Mutating a minibinder against a GH16 beta-glucanase

The target is the GH16 domain of beta-glucanase from Acetivibrio thermocellus: EAATVVNTPFVAVFSNFDSSQWEKADWANGSVFNCVWKPSQVTFSNGKMILTLDREYGGSYPYKSGEYRSKSFFGYGYYEVRMKAAKNVGIVSSFFTYTGPSDNNPWDEIDIEFLGKDTTKAQFNWYKNEVGGNEYLHNLGFDASQDFHTYGFEWRPDYIDFYVDGKKVYRGTRNIPVTPGKIMMNLWPGKGVDEWLGRYDGRTPLQAEYEYVKYYPNGVP

The starting design is a 66-residue minibinder: MYFFRETRKEPRIVEVNGKKYRATVRQDGDQLFARVLLPPPDPDYYLYYWLNLDTGKSFYRLIKKR

Co-folded model of the target and the binder:
């Protein structure tokens, strides 16, 4: 009956869809997300999970895309993803933790987002009890869409340290979330957020690719 | 950012303890919620009433302002 919170190392290597640990979203978020999540848009091939943004005809949204979500909840610890972001104006590739009202929780969230208009940067952010505004745009020194790199964060009561390729690059200390959330990854085109993302030009298909997610409750191994 | 970007498409009237309120409608995962800002018991707090529009279940959330 109680939500399961993972307190041991968790490793997901994306060789296939493991429905015991993960789910593929099948709904629309609305708002700035100009797509419907469809399970068809979360696929596994050659050791990678692939999120595909594509045109959707005959529905309430002009695009379909993918969101992959853990079933379990994860709290303080070190999180790492190995991924290759999608490049195109007006889209976001992501790795984040989230919980909210559907989990009987306040909205707490920690984000690494790649803005497709400039994949030489990664945007870090977080929310505690709905309060965000912690955006930090980090210069990567490479193009996240050209090859796989590792990205991560270490989440503790008083800080979040963000990592790129195993190196700490930013520390946030304000308003740090406290509520365990689900690990999530998605790819989406924006609507009504052109100042942030640029105007999405309708190019499809676009793909973000993920090799693994790892979680270590005791910190960077 | 996943939830609670400032959007409202279709305002809804929600009754709480016999009184009608204007609610915002939000999607969280596969569930649709209405949220009402109620008069708080203490001025240092916001009091929200949440109604899951898919299940009919509801709950209150008290959020300190500081």
């Amino acid at each position: 009956e109680a939500a399961t919170v993972v307190n041991t190392p968790f490793v997901a290597v994306f060789s296939n869809f493991d429905s015991s640990q993960w789910e593929k979203a099948d709904w629309a978020n609305g708002s700035v997300f100009n797509c419907v999540w469809k399970p068809s848009q979360v696929t596994f091939s050659n050791g990678k999970m692939i999120l595909t943004l594509d045109r959707e005809y005959g529905g309430s949204y002009p695009y379909k895309s993918g969101e992959y979500r853990s079933k379990s909840f994860f709290g303080y610890g070190y999180y790492e993803v190995r991924m290759k972001a999608a490049k195109n104006v007006g889209i976001v590739s992501s790795f984040f933790t989230y919980t909210g009202p559907s989990d009987n929780n306040p909205w707490d969230e920690i984000d690494i987002e790649f803005l497709g208009k400039d994949t030489t940067k990664a945007q870090f952010n977080w929310y505690k009890n709905e309060v965000g505004g912690n955006e930090y745009l980090h210069n990567l020194g490479f193009d996240a869409s050209q090859d796989f790199h590792t990205y991560g964060f270490e989440w503790r009561p008083d800080y979040i340290d963000f990592y790129v390729d195993g190196k700490k690059v930013y520390r946030g200390t304000r308003n740090i979330p406290v509520t365990p959330g689900k690990i999530m990854m998605n790819l989406w085109p924006g609507k009504g957020v052109d100042e942030w993302l640029g105007r999405y030009d309708g190019r499809t298909p676009l793909q973000a690719e993920y090799e693994y997610v790892k979680y270590y409750p005791n910190g960077v191994p | 950012m996943y939830f609670f970007r400032e959007t409202r498409k279709e305002p809804r009237i929600v009754e709480v303890n016999g009184k009608k309120y204007r609610a915002t409608v939000r999607q969280d995962g596969d569930q649709l919620f209405a949220r009402v800002l109620l008069p708080p018991p203490d001025p240092d707090y916001y009091l929200y009433y949440w109604l899951n529009l898919d299940t009919g279940k509801s709950f209150y959330r008290l959020i300190k302002k500081r």

All structures and outcomes described here are computed predictions, not laboratory measurements.

The first candidate makes Met1Pro and Lys64Arg in the starting design, our initial baseline. Binder Met1 rests on target Tyr127 and hydrogen-bonds through its backbone to target Glu113, while Lys64 has no lasting contact. Computationally, this candidate binds comparably to the baseline, so neither mutation is kept. Pro1 loses the hydrogen bond but lies against target Trp107 and Tyr127, and binder Glu6 bonds to the backbone of target Ser31. The gains may simply offset the loss.

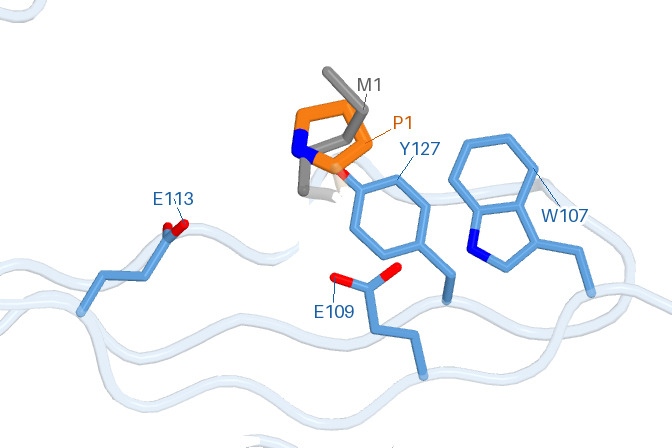
Met1Pro, with the old side chain in gray, the new one in orange, and target Trp107, Glu109, Glu113 and Tyr127 in blue. Only one of the repeated predictions is pictured each time, with dashes for its possible hydrogen bonds; a bond that most other predictions lack is treated as absent in the text.

Tyr2Ser removes a ring that sits among target Asn29, Glu67, Phe96, Tyr98 and Met184 and hydrogen-bonds to Glu67. Under this mutation the predicted affinity hardly moves, and the baseline stands. Ser2 still touches target Phe96 and bonds to the carboxylates of Glu109 and Asp111. A small hydroxyl serving this acidic patch apparently makes up for the lost packing.

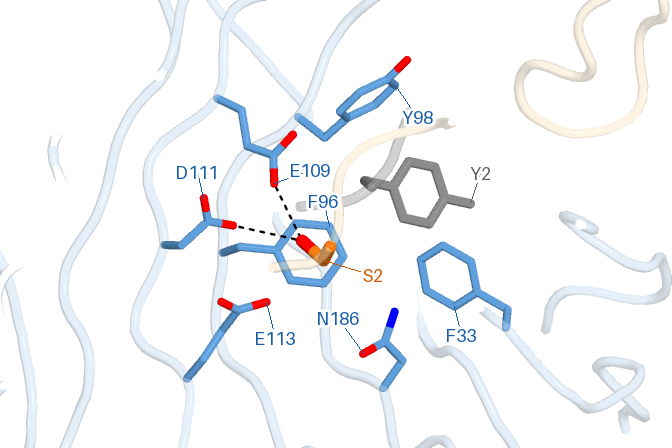
Tyr2Ser among target Phe96, Tyr98, Glu109, Asp111 and Glu113.

Phe4Tyr adds a hydroxyl to a ring lying on target Trp107. The target is expected to be bound about as well as by the baseline, and the mutation is set aside. Tyr4 lies against target Val32 instead, and binder Glu6 bonds to target Ser31, which looks like an even exchange.

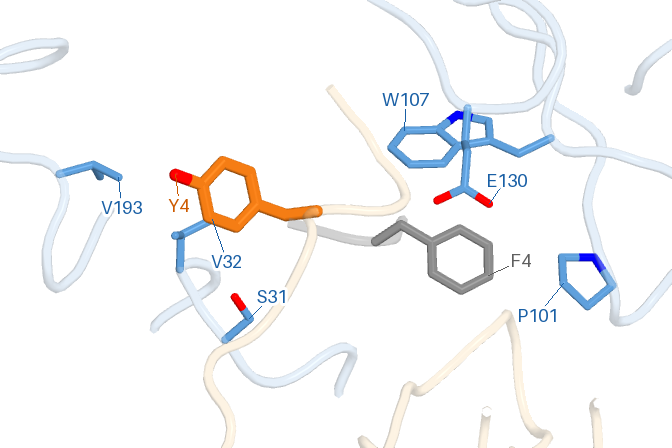
Phe4Tyr with target Ser31, Val32, Pro101 and Trp107.

Phe3His, Gly29Tyr and Lys64Pro come together. Binder Phe3 touches target Tyr98, Pro101 and Trp107, the Gly29 backbone bonds to target Trp27, and Lys64 has no steady partner. These mutations seem to leave predicted affinity lower, and they are dropped. The binder has no reliable placement, so contacts cannot tell us which is responsible.

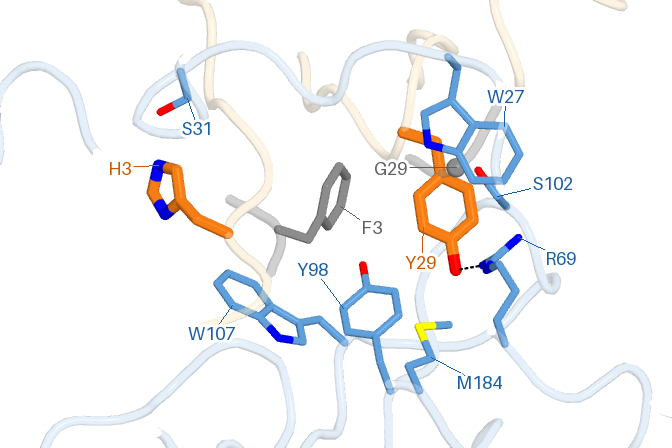
Gly29Tyr and Phe3His with target Trp27, Arg69, Tyr98 and Trp107.

Gln27Tyr changes a strand residue that leans on target Asn29. Computationally, this candidate binds far less favorably than the baseline and is discarded. Its pose is uncertain, but a rigid ring may fit poorly against a target loop that accommodates flexible glutamine.

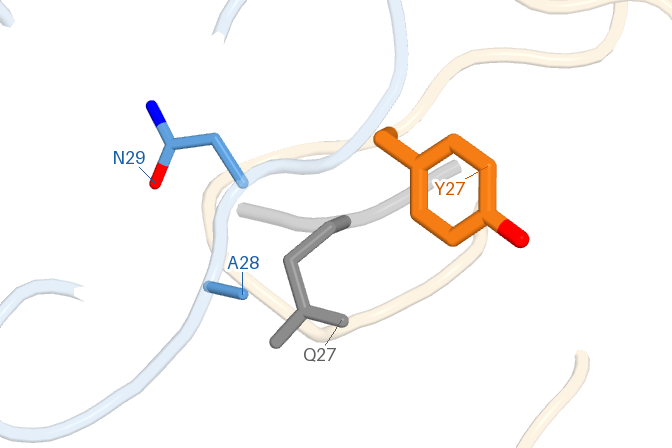
Gln27Tyr beside target Ala28 and Asn29.

Next, Gln27Tyr is combined with Arg61Leu and Ile63Thr. Binder Gln27 meets target Asn29, Arg61 grazes target Asn104, Asn105 and Pro106, and Ile63 rests on target Asn129. Under these mutations predicted affinity falls, and the baseline is unchanged. Again no dependable pose emerges. Binder Tyr27 is the natural suspect, given its effect alone.

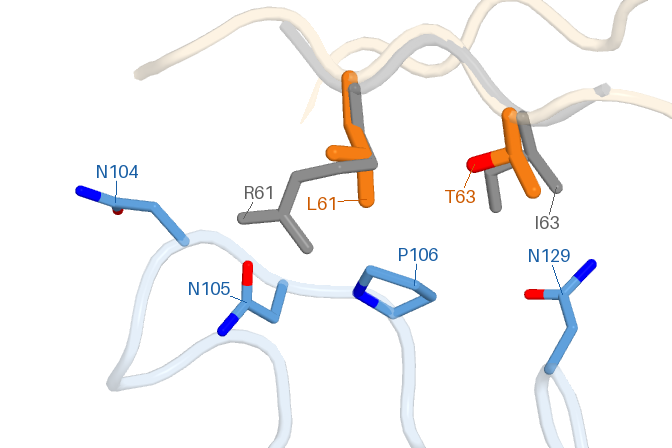
Arg61Leu and Ile63Thr near target Asn104, Asn105, Pro106 and Asn129, with the old binder superposed on the new pose.

Another candidate carries Phe3His, Phe4Tyr and Ile63Val. Both phenylalanines touch target Trp107, with Phe3 also reaching target Tyr98 and Pro101, and Ile63 contacts target Asn129. The target is now predicted to be bound better, and all three mutations enter the baseline. His3 and Tyr4 both lie on target Trp107, and Val63 meets target Glu130. Binder Met1 gains target Trp196, while binder Leu62 and Arg66 hydrogen-bond to target Asn129 and Gly132, respectively. More polar rings and a smaller strand residue may let the binder settle differently, though no single mutation can take the credit.

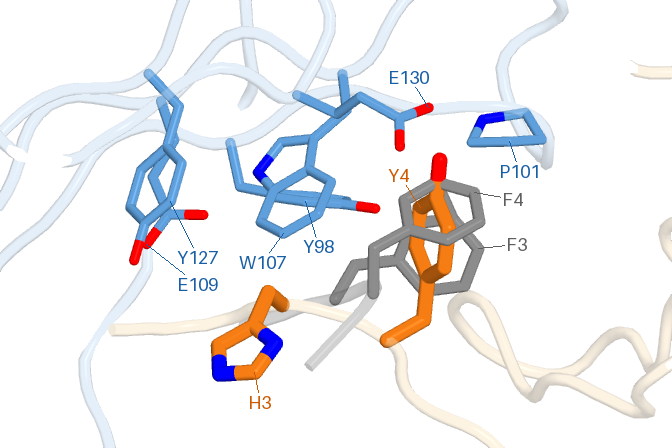
Phe3His and Phe4Tyr with target Tyr98, Pro101, Trp107 and Glu130.

Gly29Tyr is then made alone, replacing the glycine whose backbone bonds to target Trp27. It appears to leave predicted affinity far lower, so glycine stays. There is no trustworthy pose to inspect. Perhaps the loop, as it sits in this baseline, has no room for a ring.

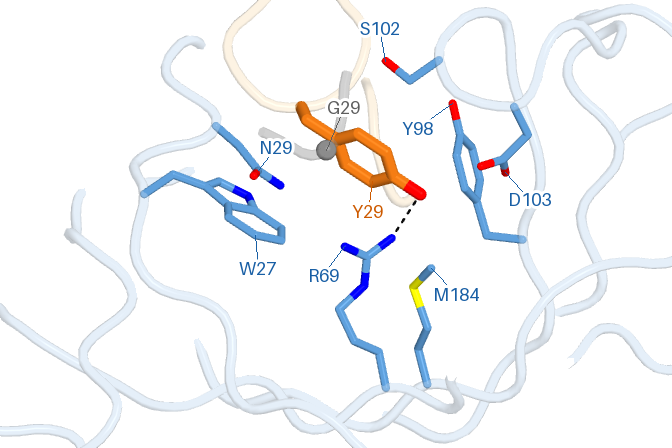
Gly29Tyr with target Trp27, Arg69, Tyr98 and Ser102.

Arg61Thr shortens a side chain that now rests on target Pro106. Computationally, this candidate binds more favorably than the baseline and replaces it. Thr61 fits against target Asn105 and Pro106, plausibly because a compact, strand-favoring residue suits this close approach. Elsewhere, binder Arg26 gains a salt bridge to target Glu130, Gln27 trades packing on target Asn29 for a bond to its backbone, and Gly29 gives up its bond to target Trp27.

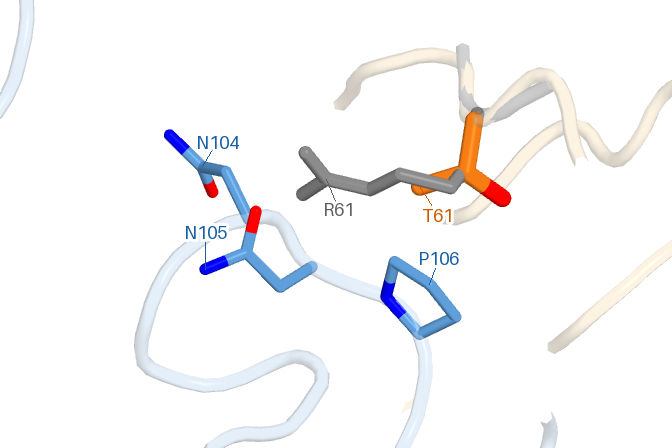
Arg61Thr beside target Asn104, Asn105 and Pro106, with the old binder superposed on the new pose.

Arg5Gln is paired with Gly29Tyr. In this baseline, binder Arg5 forms a salt bridge with target Glu130, and Gly29 only brushes target Trp27, Ala28 and Asn29. Under the pair, modelled affinity stays about level, and neither is adopted. Gln5 bonds to target Tyr98 and touches Trp107. Tyr29 settles among target Trp27, Arg69, Tyr98 and Ser102, bonding to Arg69. These gains may be cancelled by losing the salt bridge and the bonds from binder Met1 and Tyr2 to target Glu113 and Glu67.

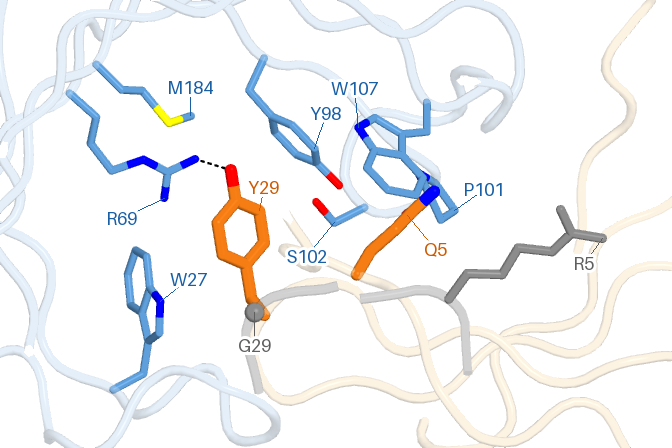
Gly29Tyr and Arg5Gln with target Trp27, Arg69, Tyr98 and Trp107.

The following candidate adds Tyr2Arg to Arg5Gln and Gly29Tyr, so it also removes the ring that lies on target Phe96, Tyr98 and Met184 and bonds to Glu67 and Arg69. The target is expected to be bound about as well as by the baseline, which is retained. Arg2 makes only glancing contact, Gln5 bonds to target Ser31, and Tyr29 again bonds to target Arg69 beside Trp27 and Tyr98. The new tyrosine may partly stand in for the old one.

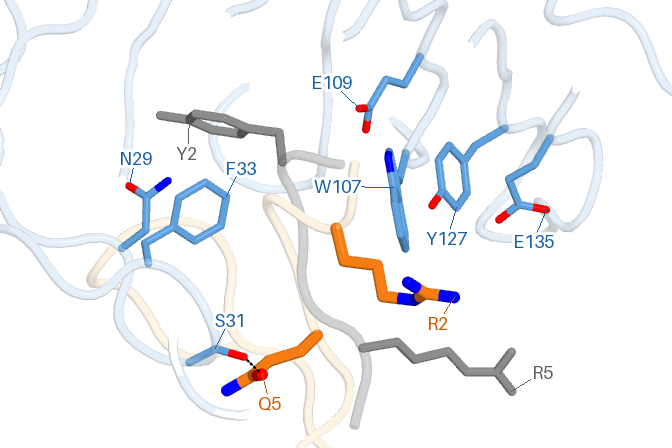
Tyr2Arg and Arg5Gln with target Ser31, Phe33, Trp107 and Tyr127.

Arg26Tyr, Asp28Ser and Trp50Tyr all alter interface residues. Binder Arg26 pairs with target Glu130, Asp28 hydrogen-bonds to target Tyr98 and Ser102, and Trp50 covers target Pro101. Together they seem to leave predicted affinity much lower, and they are rejected. No reliable pose is found. Losing the salt bridge or the aspartate's bonds could be costly, but the effects cannot be separated.

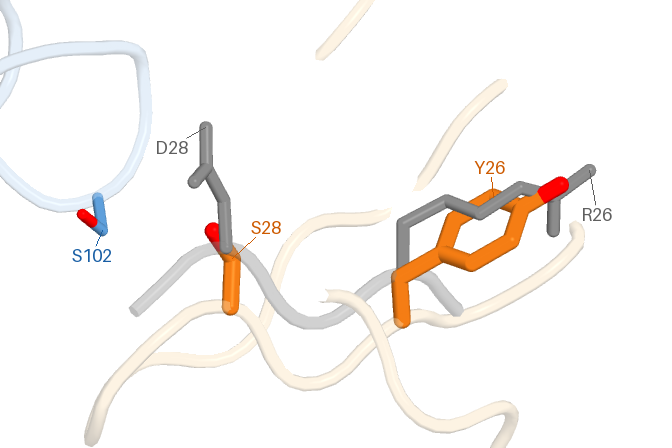
Asp28Ser and Arg26Tyr with target Ser102, the old binder superposed on the new pose.

Tyr2Pro, His3Phe and Asp54Lys follow. Binder Tyr2 occupies the site around target Glu67, Phe96 and Tyr98, His3 lies on target Trp107, and Asp54 has no stable contact. Computationally, this candidate binds less favorably than the baseline and is not kept. Pro2 moves to target Trp107 and Tyr127, Phe3 moves to the target loop around Ser31 and Phe33, and Lys54 stays unengaged. Neither Pro2 nor Phe3 replaces the tyrosine's hydrogen bonds, which may contribute.

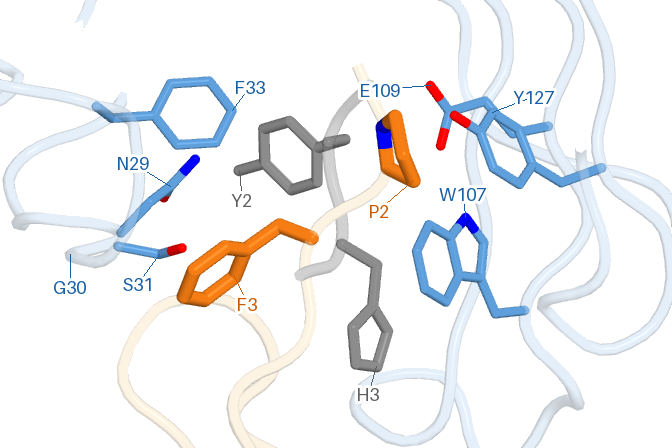
Tyr2Pro and His3Phe with target Ser31, Phe33, Trp107 and Tyr127.

Arg5Gln is next paired with Gln31His. Binder Arg5 bridges to target Glu130, while Gln31 skims target Ser102. Under these mutations predicted affinity is essentially unchanged, and the baseline holds. Neither new residue keeps a steady contact, but binder Tyr4 bonds to target Asn29 and Gln27 to the backbone of target Ala28. The Arg5 salt bridge looks dispensable.

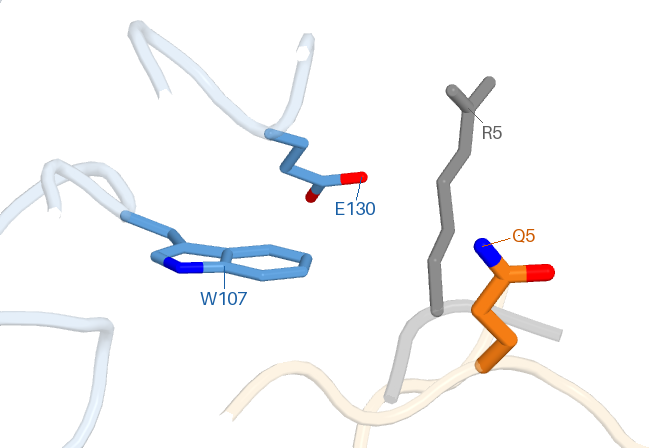
Arg5Gln with target Trp107 and Glu130.

Arg8Gly is combined with Gly29Tyr. Binder Arg8 sits in a loop without a regular target partner, and Gly29 lightly touches the target loop at Trp27. The target is predicted to be bound better, and both mutations join the baseline. Gly8 makes no steady contact, whereas Tyr29 nestles among target Trp27, Arg69, Tyr98, Ser102 and Met184 and bonds to Arg69. The binder's N-terminus rearranges: Tyr2 shifts to target Val32, Phe33 and Trp196, and His3 takes over the site at target Glu67. Glycine's flexibility might help this segment make way for Tyr29, but neither mutation is tested alone on this baseline.

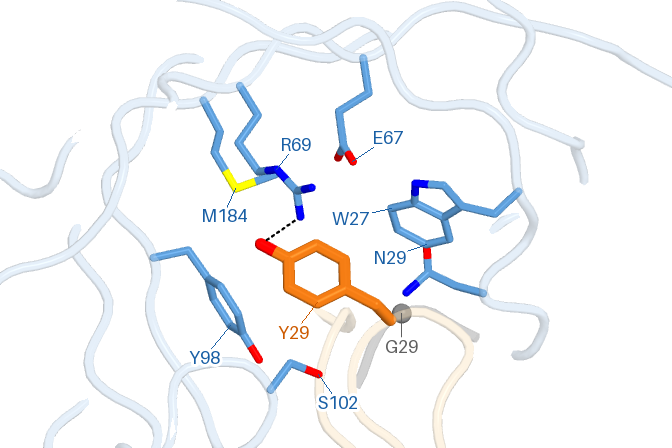
Gly29Tyr among target Trp27, Glu67, Arg69, Tyr98, Ser102 and Met184.

Met1Trp is made with Arg26Tyr. Binder Met1 now touches target Glu113 and bonds through its backbone to target Glu109, while Arg26 holds its salt bridge to target Glu130. The pair appears to leave predicted affinity far lower and is discarded. Trp1 keeps the backbone bond and lies on target Trp107 and Tyr127, but Tyr26 finds no steady partner. Binder Tyr2 also leaves target Val32 and Trp196. The lost charge pair, the disturbed N-terminus or both could be responsible.

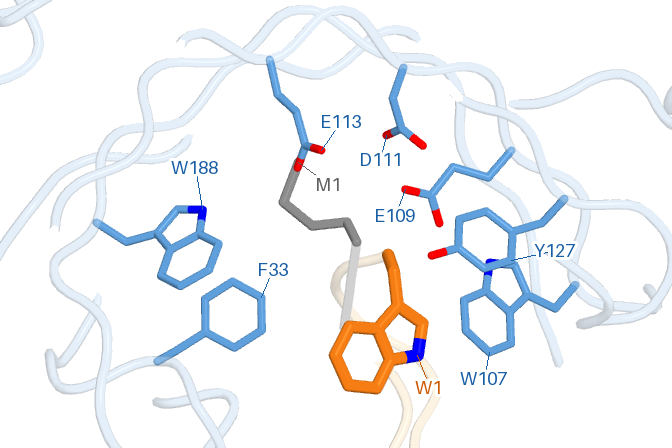
Met1Trp with target Trp107, Glu109, Glu113 and Tyr127.

The best design overall carries Phe3His, Phe4Tyr, Arg8Gly, Gly29Tyr, Arg61Thr and Ile63Val. It is predicted to bind far better than the start, with a confidently modelled interface.

Its sequence is: MYHYRETGKEPRIVEVNGKKYRATVRQDYDQLFARVLLPPPDPDYYLYYWLNLDTGKSFYTLVKKR

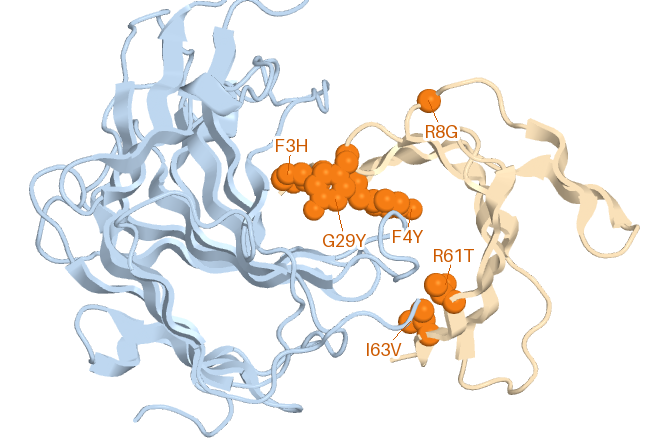
The whole final complex, with the target pale blue, the binder pale orange, and side chains that differ from the start as orange spheres.

The predictions favor a binder that grips the target's Pro101 and Ser102 loop. Binder Asp28 hydrogen-bonds to target Tyr98 and Ser102, while the binder's aromatic Phe33, Trp50 and Phe59 surround the proline, though none of these is tested alone. Nearby, compact side chains are favored on the binder: threonine at 61, the only gain traced to a single mutation, and valine at 63, which arrives with other changes. Binder Arg26 and Arg35 supply positive charge for target Glu130, and Gln27 offers an amide to the backbone of target Asn29.

The target's aromatic and charged surfaces are best served, in these models, by rings that can also hydrogen-bond: binder His3 at target Glu67, Tyr4 at target Trp107 and Glu130, and Tyr29 at target Trp27 and Arg69. Tyr29 depends on context, since it is harmful before Thr61 is present and part of a gain only alongside Gly8. Binder positions 2 and 5 are more tolerant. The predictions argue against tyrosine at 27 and, less certainly because they come with other mutations, against tyrosine at 26 or 50, serine at 28, tryptophan at 1 and proline at 2.